# Mutating an antibody Fv against a Burkholderia AMP-binding enzyme

The target is an AMP-binding enzyme from Burkholderia pseudomallei.

Target sequence: ICGFRIELGEIEAQLAKVAGVRETVVLARDSGSPAGEKRLVAYYTGNADVAALREQATRHLPAYMVPSAYVRLDAWPLTPN

Starting heavy chain (HC) and light chain (LC), each numbered sequentially: VH: EVQLQQSGAELVKPGASVKLSCKASGYTFPVYTVHWVKQRPGRGLEWIGRILSLRSGVKYNLKFKSKATLTVDKPSSTAYMQLSSLTSEDSAVYYCARQDYEEGSQSMYWGQGTTLTVSS VL: QAVVTQESALTTSPGETVTLTCRSSTGAVTTDNFANWVQEKPRHLFTGLIGGTSNRTPGVPARFSGSLIGNKAALTITGAQTEDEAIYFCALLINDRWVFGGGTKLTVL

In silico complex, binder last:
Amino acid sequence: ICGFRIELGEIEAQLAKVAGVRETVVLARDSGSPAGEKRLVAYYTGNADVAALREQATRHLPAYMVPSAYVRLDAWPLTPN
Amino acid sequence: EVQLQQSGAELVKPGASVKLSCKASGYTFPVYTVHWVKQRPGRGLEWIGRILSLRSGVKYNLKFKSKATLTVDKPSSTAYMQLSSLTSEDSAVYYCARQDYEEGSQSMYWGQGTTLTVSS
Amino acid sequence: QAVVTQESALTTSPGETVTLTCRSSTGAVTTDNFANWVQEKPRHLFTGLIGGTSNRTPGVPARFSGSLIGNKAALTITGAQTEDEAIYFCALLINDRWVFGGGTKLTVL
Repeated sequence: ICGFRIELGEIEAQLAKVAGVRETVVLARDSGSPAGEKRLVAYYTGNADVAALREQATRHLPAYMVPSAYVRLDAWPLTPN
Repeated sequence: EVQLQQSGAELVKPGASVKLSCKASGYTFPVYTVHWVKQRPGRGLEWIGRILSLRSGVKYNLKFKSKATLTVDKPSSTAYMQLSSLTSEDSAVYYCARQDYEEGSQSMYWGQGTTLTVSS
Repeated sequence: QAVVTQESALTTSPGETVTLTCRSSTGAVTTDNFANWVQEKPRHLFTGLIGGTSNRTPGVPARFSGSLIGNKAALTITGAQTEDEAIYFCALLINDRWVFGGGTKLTVL
């Protein structure tokens, strides 16, 4: 779990390198499986292409760190921080 | 399916404040935005603002920045809008609309509306 | 300030295809505007139809589709039905703020 949080920041850093990404947050979520398995979902703002996000993650991260879904937000997270 | 239940109608005097609520029930997703919308007869729909469940992401229509304050209570899935310094121009039906950001879908659900009457 | 413009009224007949449009005063509508379409029926019944330009809300009939046509967002009803008589609003995200159009009253005769 602690290692997973550290790895989430690494995933976010890789996704932030893709052209068009402004902000990104990666969360571990229930997969909807009866077994209660977790999966990674990337949320991002900006106009980046999902294919480019997946390619960036696949090329630079271990397979278990590649988000299974990429969701573009139509709302900016609070940015005063 | 998400259902949005808004608080009941309000009759208030000018100068008062009111806090309207919007509770989501059914299957709810933890990453979401709640929008608030004003409807007056003949005036169409006006977007008041929205609040994002990730961080404290509040954005207002500039017209409503001094009128409305948006908050959310994440554990109860309840969004709130406080309207201050009420005048007759604030008499309207107010809606909440919730977008859940579940992967592969763009779902937008609307509440039933709350009628606010500001009467001298 | 940005203005979003819709046809004020349209008339169609059952079984016909009708397209409602949504234009921005600030330029061409793109997927960055996340066009949303909402239907208003009597007694303030609002139903979200389309979000993010083309994504249908679950439970919305398949005859409703969203797209971009000629620098505008568009809502197309393929095979209109009498219960589709309603007011249709679009909303566009412009400069991180949502702007509603004036609404289109669709009459189905």

All structures and changes in binding described here are computed predictions, unconfirmed by measurement.

## Design 1: LC R97D

Grafting LC R97D onto the starting sequence leaves its predicted grip on the target about the same. The mutation reverses a charge in CDR-L3, but neither arginine nor aspartate keeps a contact with the target, so the charge probably has no partner to act on. The starting sequence remains the parent sequence, the one on which the next design is built.

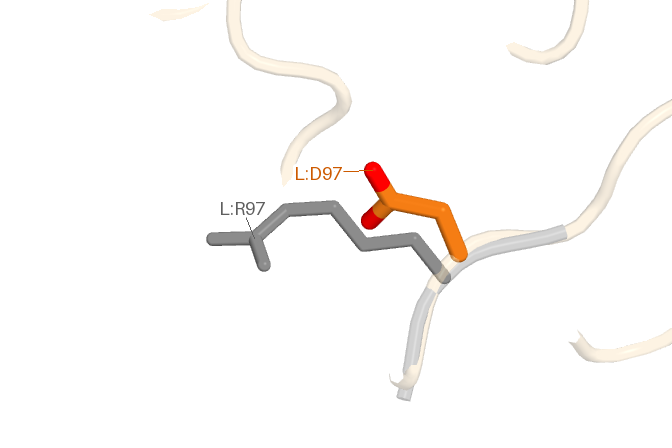
LC R97D, with the old side chain in gray and the new one in orange; target residues, blue in other close-ups, are too distant to appear. Here and below, any dashes link polar atoms that lie close in one sampled model; the discussion ignores those that don't recur across predictions.

## Design 2: HC F29S and LC W98R

Computationally, the binder carrying HC F29S and LC W98R binds more favorably than the parent sequence. In CDR-L3, the tryptophan rests against target D74, whereas the arginine forms a salt bridge with it. In CDR-H1, replacing phenylalanine with serine gives up most of the contact with target R29, which now pairs with HC E102.

Better charge pairing plausibly explains the gain, but neither mutation is tested alone, so neither can take the credit. Both enter the parent sequence.

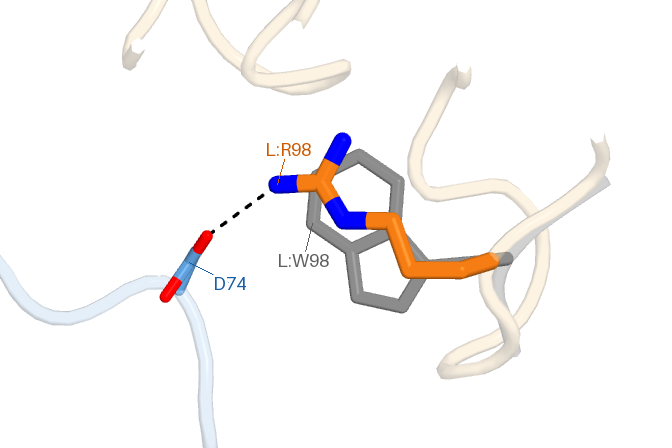
LC W98R beside target D74.

## Design 3: HC Y27D

There is reason to expect that HC Y27D makes binding neither stronger nor weaker. This CDR-H1 tyrosine only grazes target R29. An aspartate could in principle pair with that arginine, but it makes no lasting contact, so little appears to be lost or gained. The parent sequence keeps tyrosine.

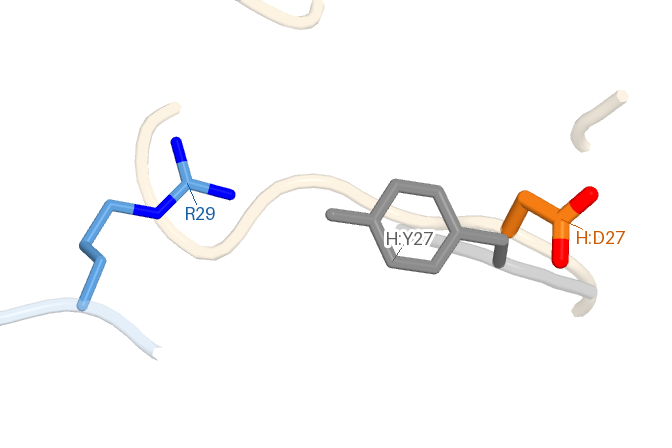
HC Y27D shown with target R29.

## Design 4: HC L52W

The predictions make HC L52W a loser for binding the target. Leucine and tryptophan both lie against target A75 from this CDR-H2 position, but with tryptophan present, HC R50 loses its own contact with A75. The bulky indole may crowd its neighbor while finding no new partner. Leucine stays.

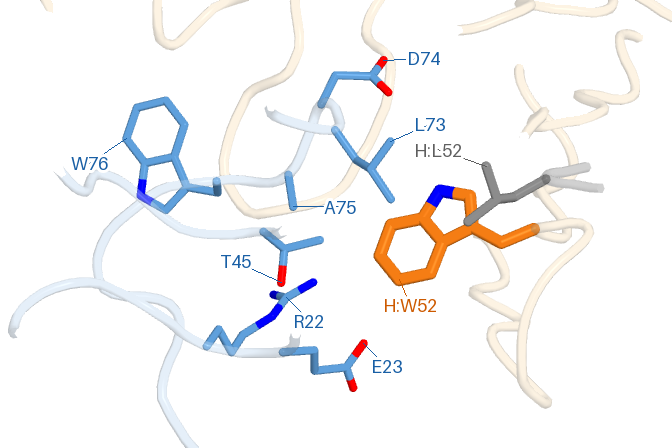
HC L52W among target residues including L73, D74, A75 and W76.

## Design 5: LC F34L

The LC F34L mutation seems to hurt modelled binding. The CDR-L1 phenylalanine spans target R72, L73 and D74, while leucine reaches only D74. Both side chains are hydrophobic, so the difference probably lies in shape: a broad, flat ring covers more of this stretch than a smaller, branched group. The mutation is dropped.

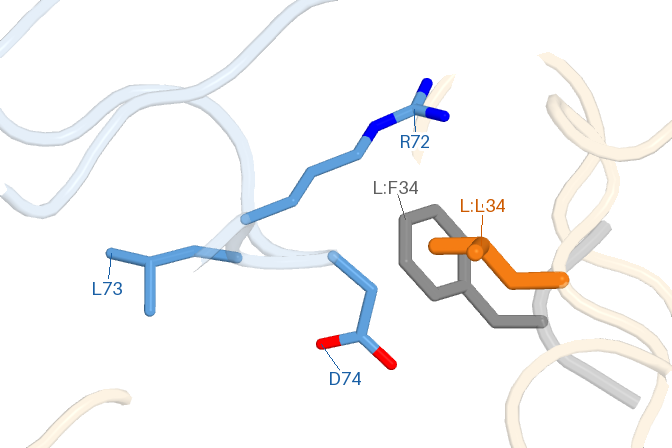
LC F34L with target R72, L73 and D74.

## Design 6: HC S29R

For HC S29R, the predicted consequence for complex formation is no real difference. Serine brushes target R29, and the new arginine, which shares that residue's positive charge, has no stable target contact.

Elsewhere, the salt bridge from HC E102 to target R29 disappears, as does the hydrogen bond from HC Q106 to the backbone of target R72. In exchange, HC L52 meets target L73, and HC E103 gains a salt bridge to target R54 and a hydrogen bond to the backbone of target Y70. These shifts may cancel. Serine is retained.

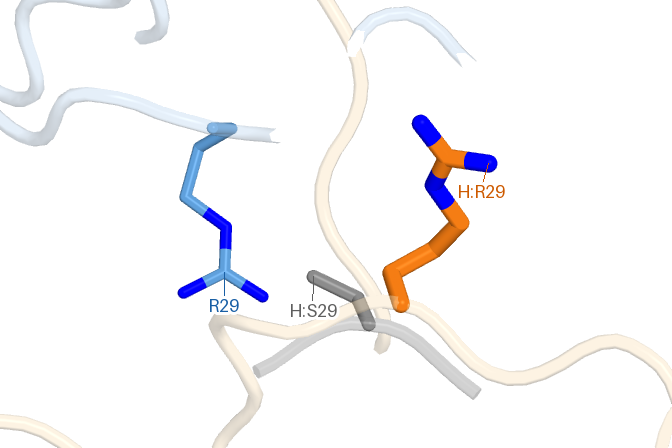
HC S29R shown with the target's own R29.

## Design 7: HC G57N

Introducing HC G57N into the parent sequence leaves its computed hold on the target essentially unchanged. The CDR-H2 glycine makes only glancing contact with target W76 and P77, while asparagine hydrogen-bonds to the backbone of target P77 and L78. Polar groups must give up water to bond with each other, which may be why this brings no net benefit. Glycine stays.

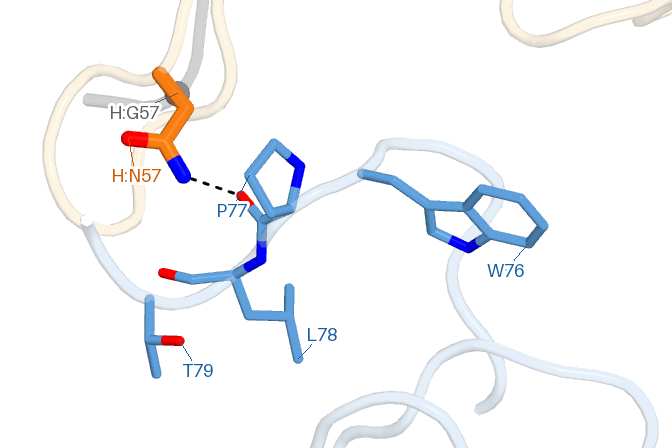
HC G57N beside target W76, P77, L78 and T79.

## Design 8: LC T57N

In the computation, the binder carrying LC T57N compares favorably with the parent sequence. Neither threonine nor asparagine holds a contact with the target from this CDR-L2 position. Elsewhere, HC Y101 settles against target Y43, HC Q106 loses its hydrogen bond to the backbone of target R72, and LC F34 loses touch with target L73. The effect may be indirect, and the contacts do not show how it arises. The mutation is carried forward.

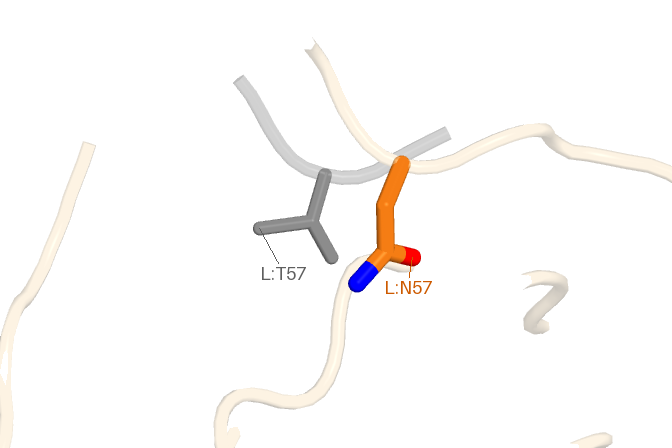
LC T57N, with no target residue near enough to draw.

## Design 9: HC Q99K

HC Q99K is expected to make binding stronger. The CDR-H3 glutamine scarcely reaches target D74, whereas lysine lies against it and forms a salt bridge. The target aspartate now has positive partners from both chains, HC K99 and LC R98. This pairing apparently outweighs a lost contact between LC D96 and target W76. Lysine joins the parent sequence.

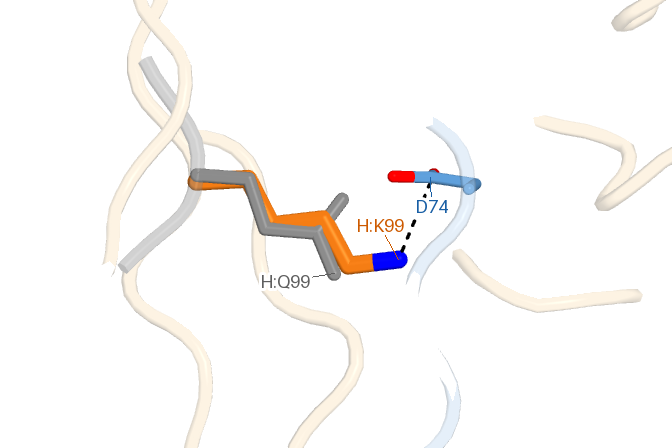
HC Q99K beside target D74.

## Design 10: HC K99S

HC K99S comes out as a predicted loser for binding. Serine is short and uncharged, and it keeps neither the packing nor the salt bridge with target D74. HC Y101 also leaves target Y43. HC Q106 regains its hydrogen bond to the backbone of target R72, but this seems insufficient to compensate. Lysine is retained.

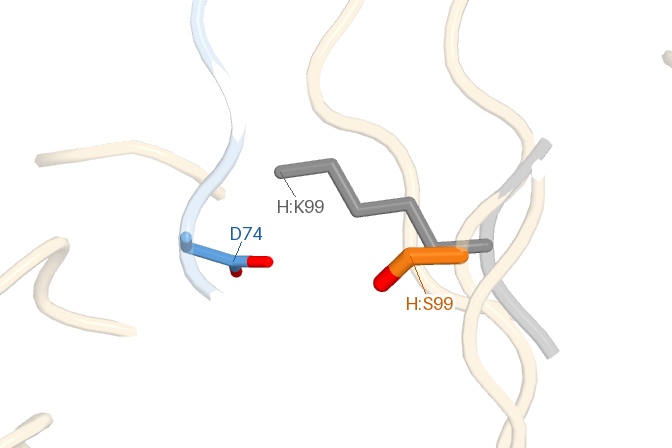
HC K99S shown with target D74.

## Design 11: LC L93Q

The LC L93Q mutation seems to do nothing for predicted affinity. Like the leucine it replaces in CDR-L3, glutamine sits against target D74, and it adds a hydrogen bond to that residue's backbone. The cost of drawing an amide out of water may offset the new bond. The parent sequence is unchanged.

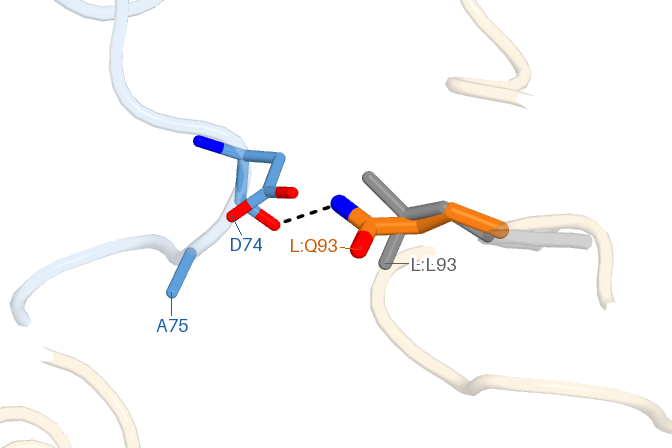
LC L93Q with target D74 and A75.

## Design 12: LC L93A

LC L93A makes no appreciable difference to modelled complex formation. Alanine loses the leucine's contact with target D74, while LC D96 gains a hydrogen bond to the backbone of target W76. Since leucine, glutamine and alanine fare alike, packing at this position probably contributes little, even though it involves a central target residue. Leucine stays.

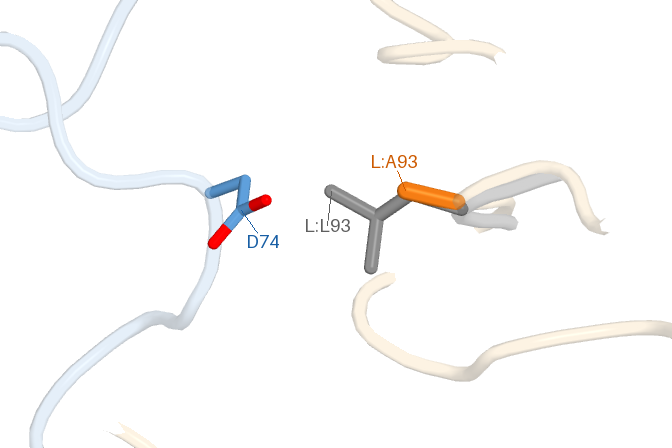
LC L93A shown with target D74.

## Design 13: HC S29Q

Placing HC S29Q in the parent sequence leaves its predicted grip much as it was. Serine lightly touches target R29 and Y43. Glutamine hydrogen-bonds to target R29, but that arginine loses its salt bridge with HC E102. Contacts also appear between HC L52 and target A75, HC L54 and target V25, and LC D96 and target W76. The exchange appears roughly even, and serine is kept.

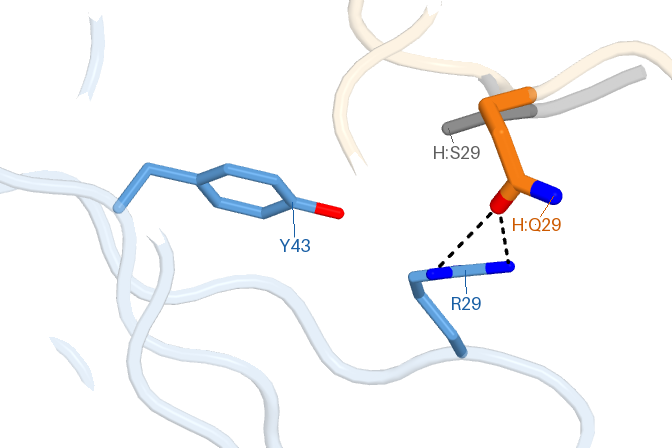
HC S29Q with target R29 and Y43.

## Design 14: HC V31I

Computationally, the binder carrying HC V31I binds comparably to the parent sequence. In CDR-H1, isoleucine preserves the valine's contact with target Y43 and extends to target L27, both on strands. HC L54 also meets target V25 and P77, and LC D96 meets target W76. The contacts do not explain why this extra packing brings no benefit. Valine remains.

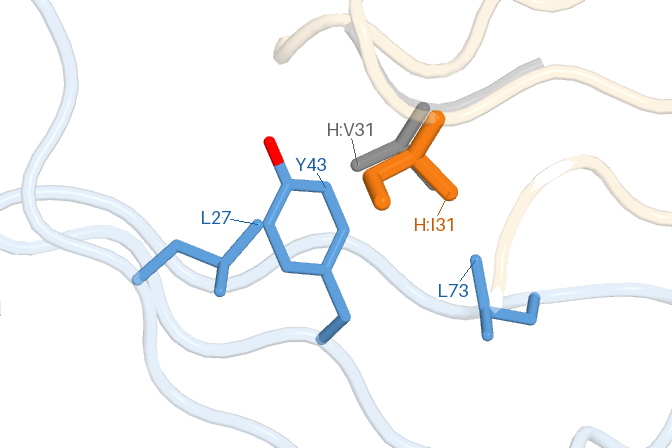
HC V31I with target L27, Y43 and L73.

## Design 15: HC K99L

There is reason to expect that HC K99L makes binding weaker. Leucine cannot form the lysine's salt bridge and only skims target D74, and HC Y101 again leaves target Y43. HC Q106 recovers its hydrogen bond to the backbone of target R72, LC F34 its contact with target L73, and LC D96 its contact with target W76.

Both a small polar residue and a larger hydrophobic one fall short here, which suggests that the charge and reach of lysine are what matter. The mutation is dropped.

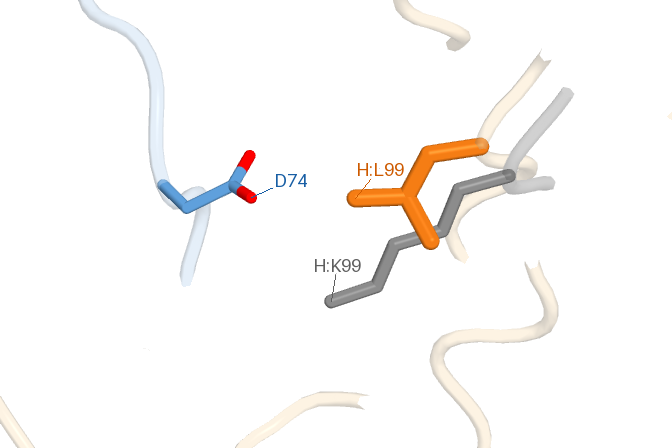
HC K99L shown with target D74.

## The resulting sequence and what the target favors

The best design overall carries HC F29S, HC Q99K, LC T57N and LC W98R. It is predicted to bind far better than the starting sequence, and its interface is modelled with confidence.

Final sequence: VH: EVQLQQSGAELVKPGASVKLSCKASGYTSPVYTVHWVKQRPGRGLEWIGRILSLRSGVKYNLKFKSKATLTVDKPSSTAYMQLSSLTSEDSAVYYCARKDYEEGSQSMYWGQGTTLTVSS VL: QAVVTQESALTTSPGETVTLTCRSSTGAVTTDNFANWVQEKPRHLFTGLIGGTSNRNPGVPARFSGSLIGNKAALTITGAQTEDEAIYFCALLINDRRVFGGGTKLTVL

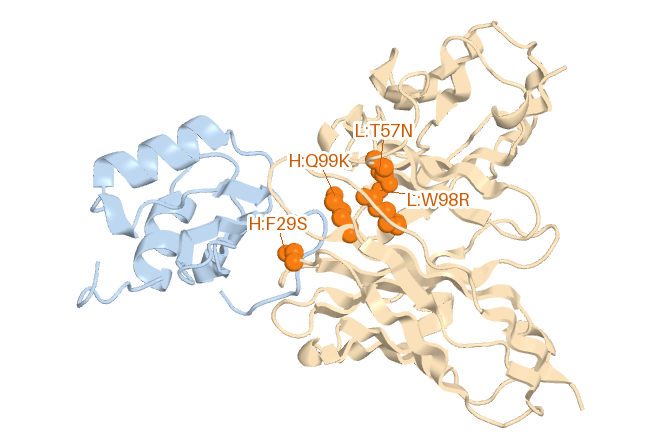
The whole final complex, with the target in pale blue, the binder in pale orange and the side chains that differ from the start as orange spheres.

The predictions favor a binder organized around the target stretch from R72 to P77, and especially D74. Long, positively charged side chains suit this aspartate. The evidence is clearest for HC K99, which outperforms glutamine, serine and leucine. LC R98 fits the same picture, although its effect cannot be separated from that of HC F29S.

Aromatic side chains flank these salt bridges. LC F34 covers target R72 and D74, while HC Y101 lies against target Y43, L73 and D74 and hydrogen-bonds to D74. Further along the loop, HC R50, L52 and R55 cover target A75 to P77. Acidic residues meet the target's arginines, LC D32 pairing with R72 and HC E102 with R29. Of these binder positions only LC 34 and HC 52 are tested, so the roles of the others rest on the modelled structure.

The predictions disfavor removing the charge at HC 99, trading the ring at LC 34 for leucine, and enlarging HC 52 to tryptophan. They tolerate serine, arginine or glutamine at HC 29 and the mutations tried at HC 27, HC 31, HC 57, LC 93 and LC 97, where added hydrogen bonds or packing bring no clear gain. They also favor asparagine at LC 57, for no evident structural reason. Above all, they favor positive charge within reach of target D74, with the surrounding aromatic packing preserved.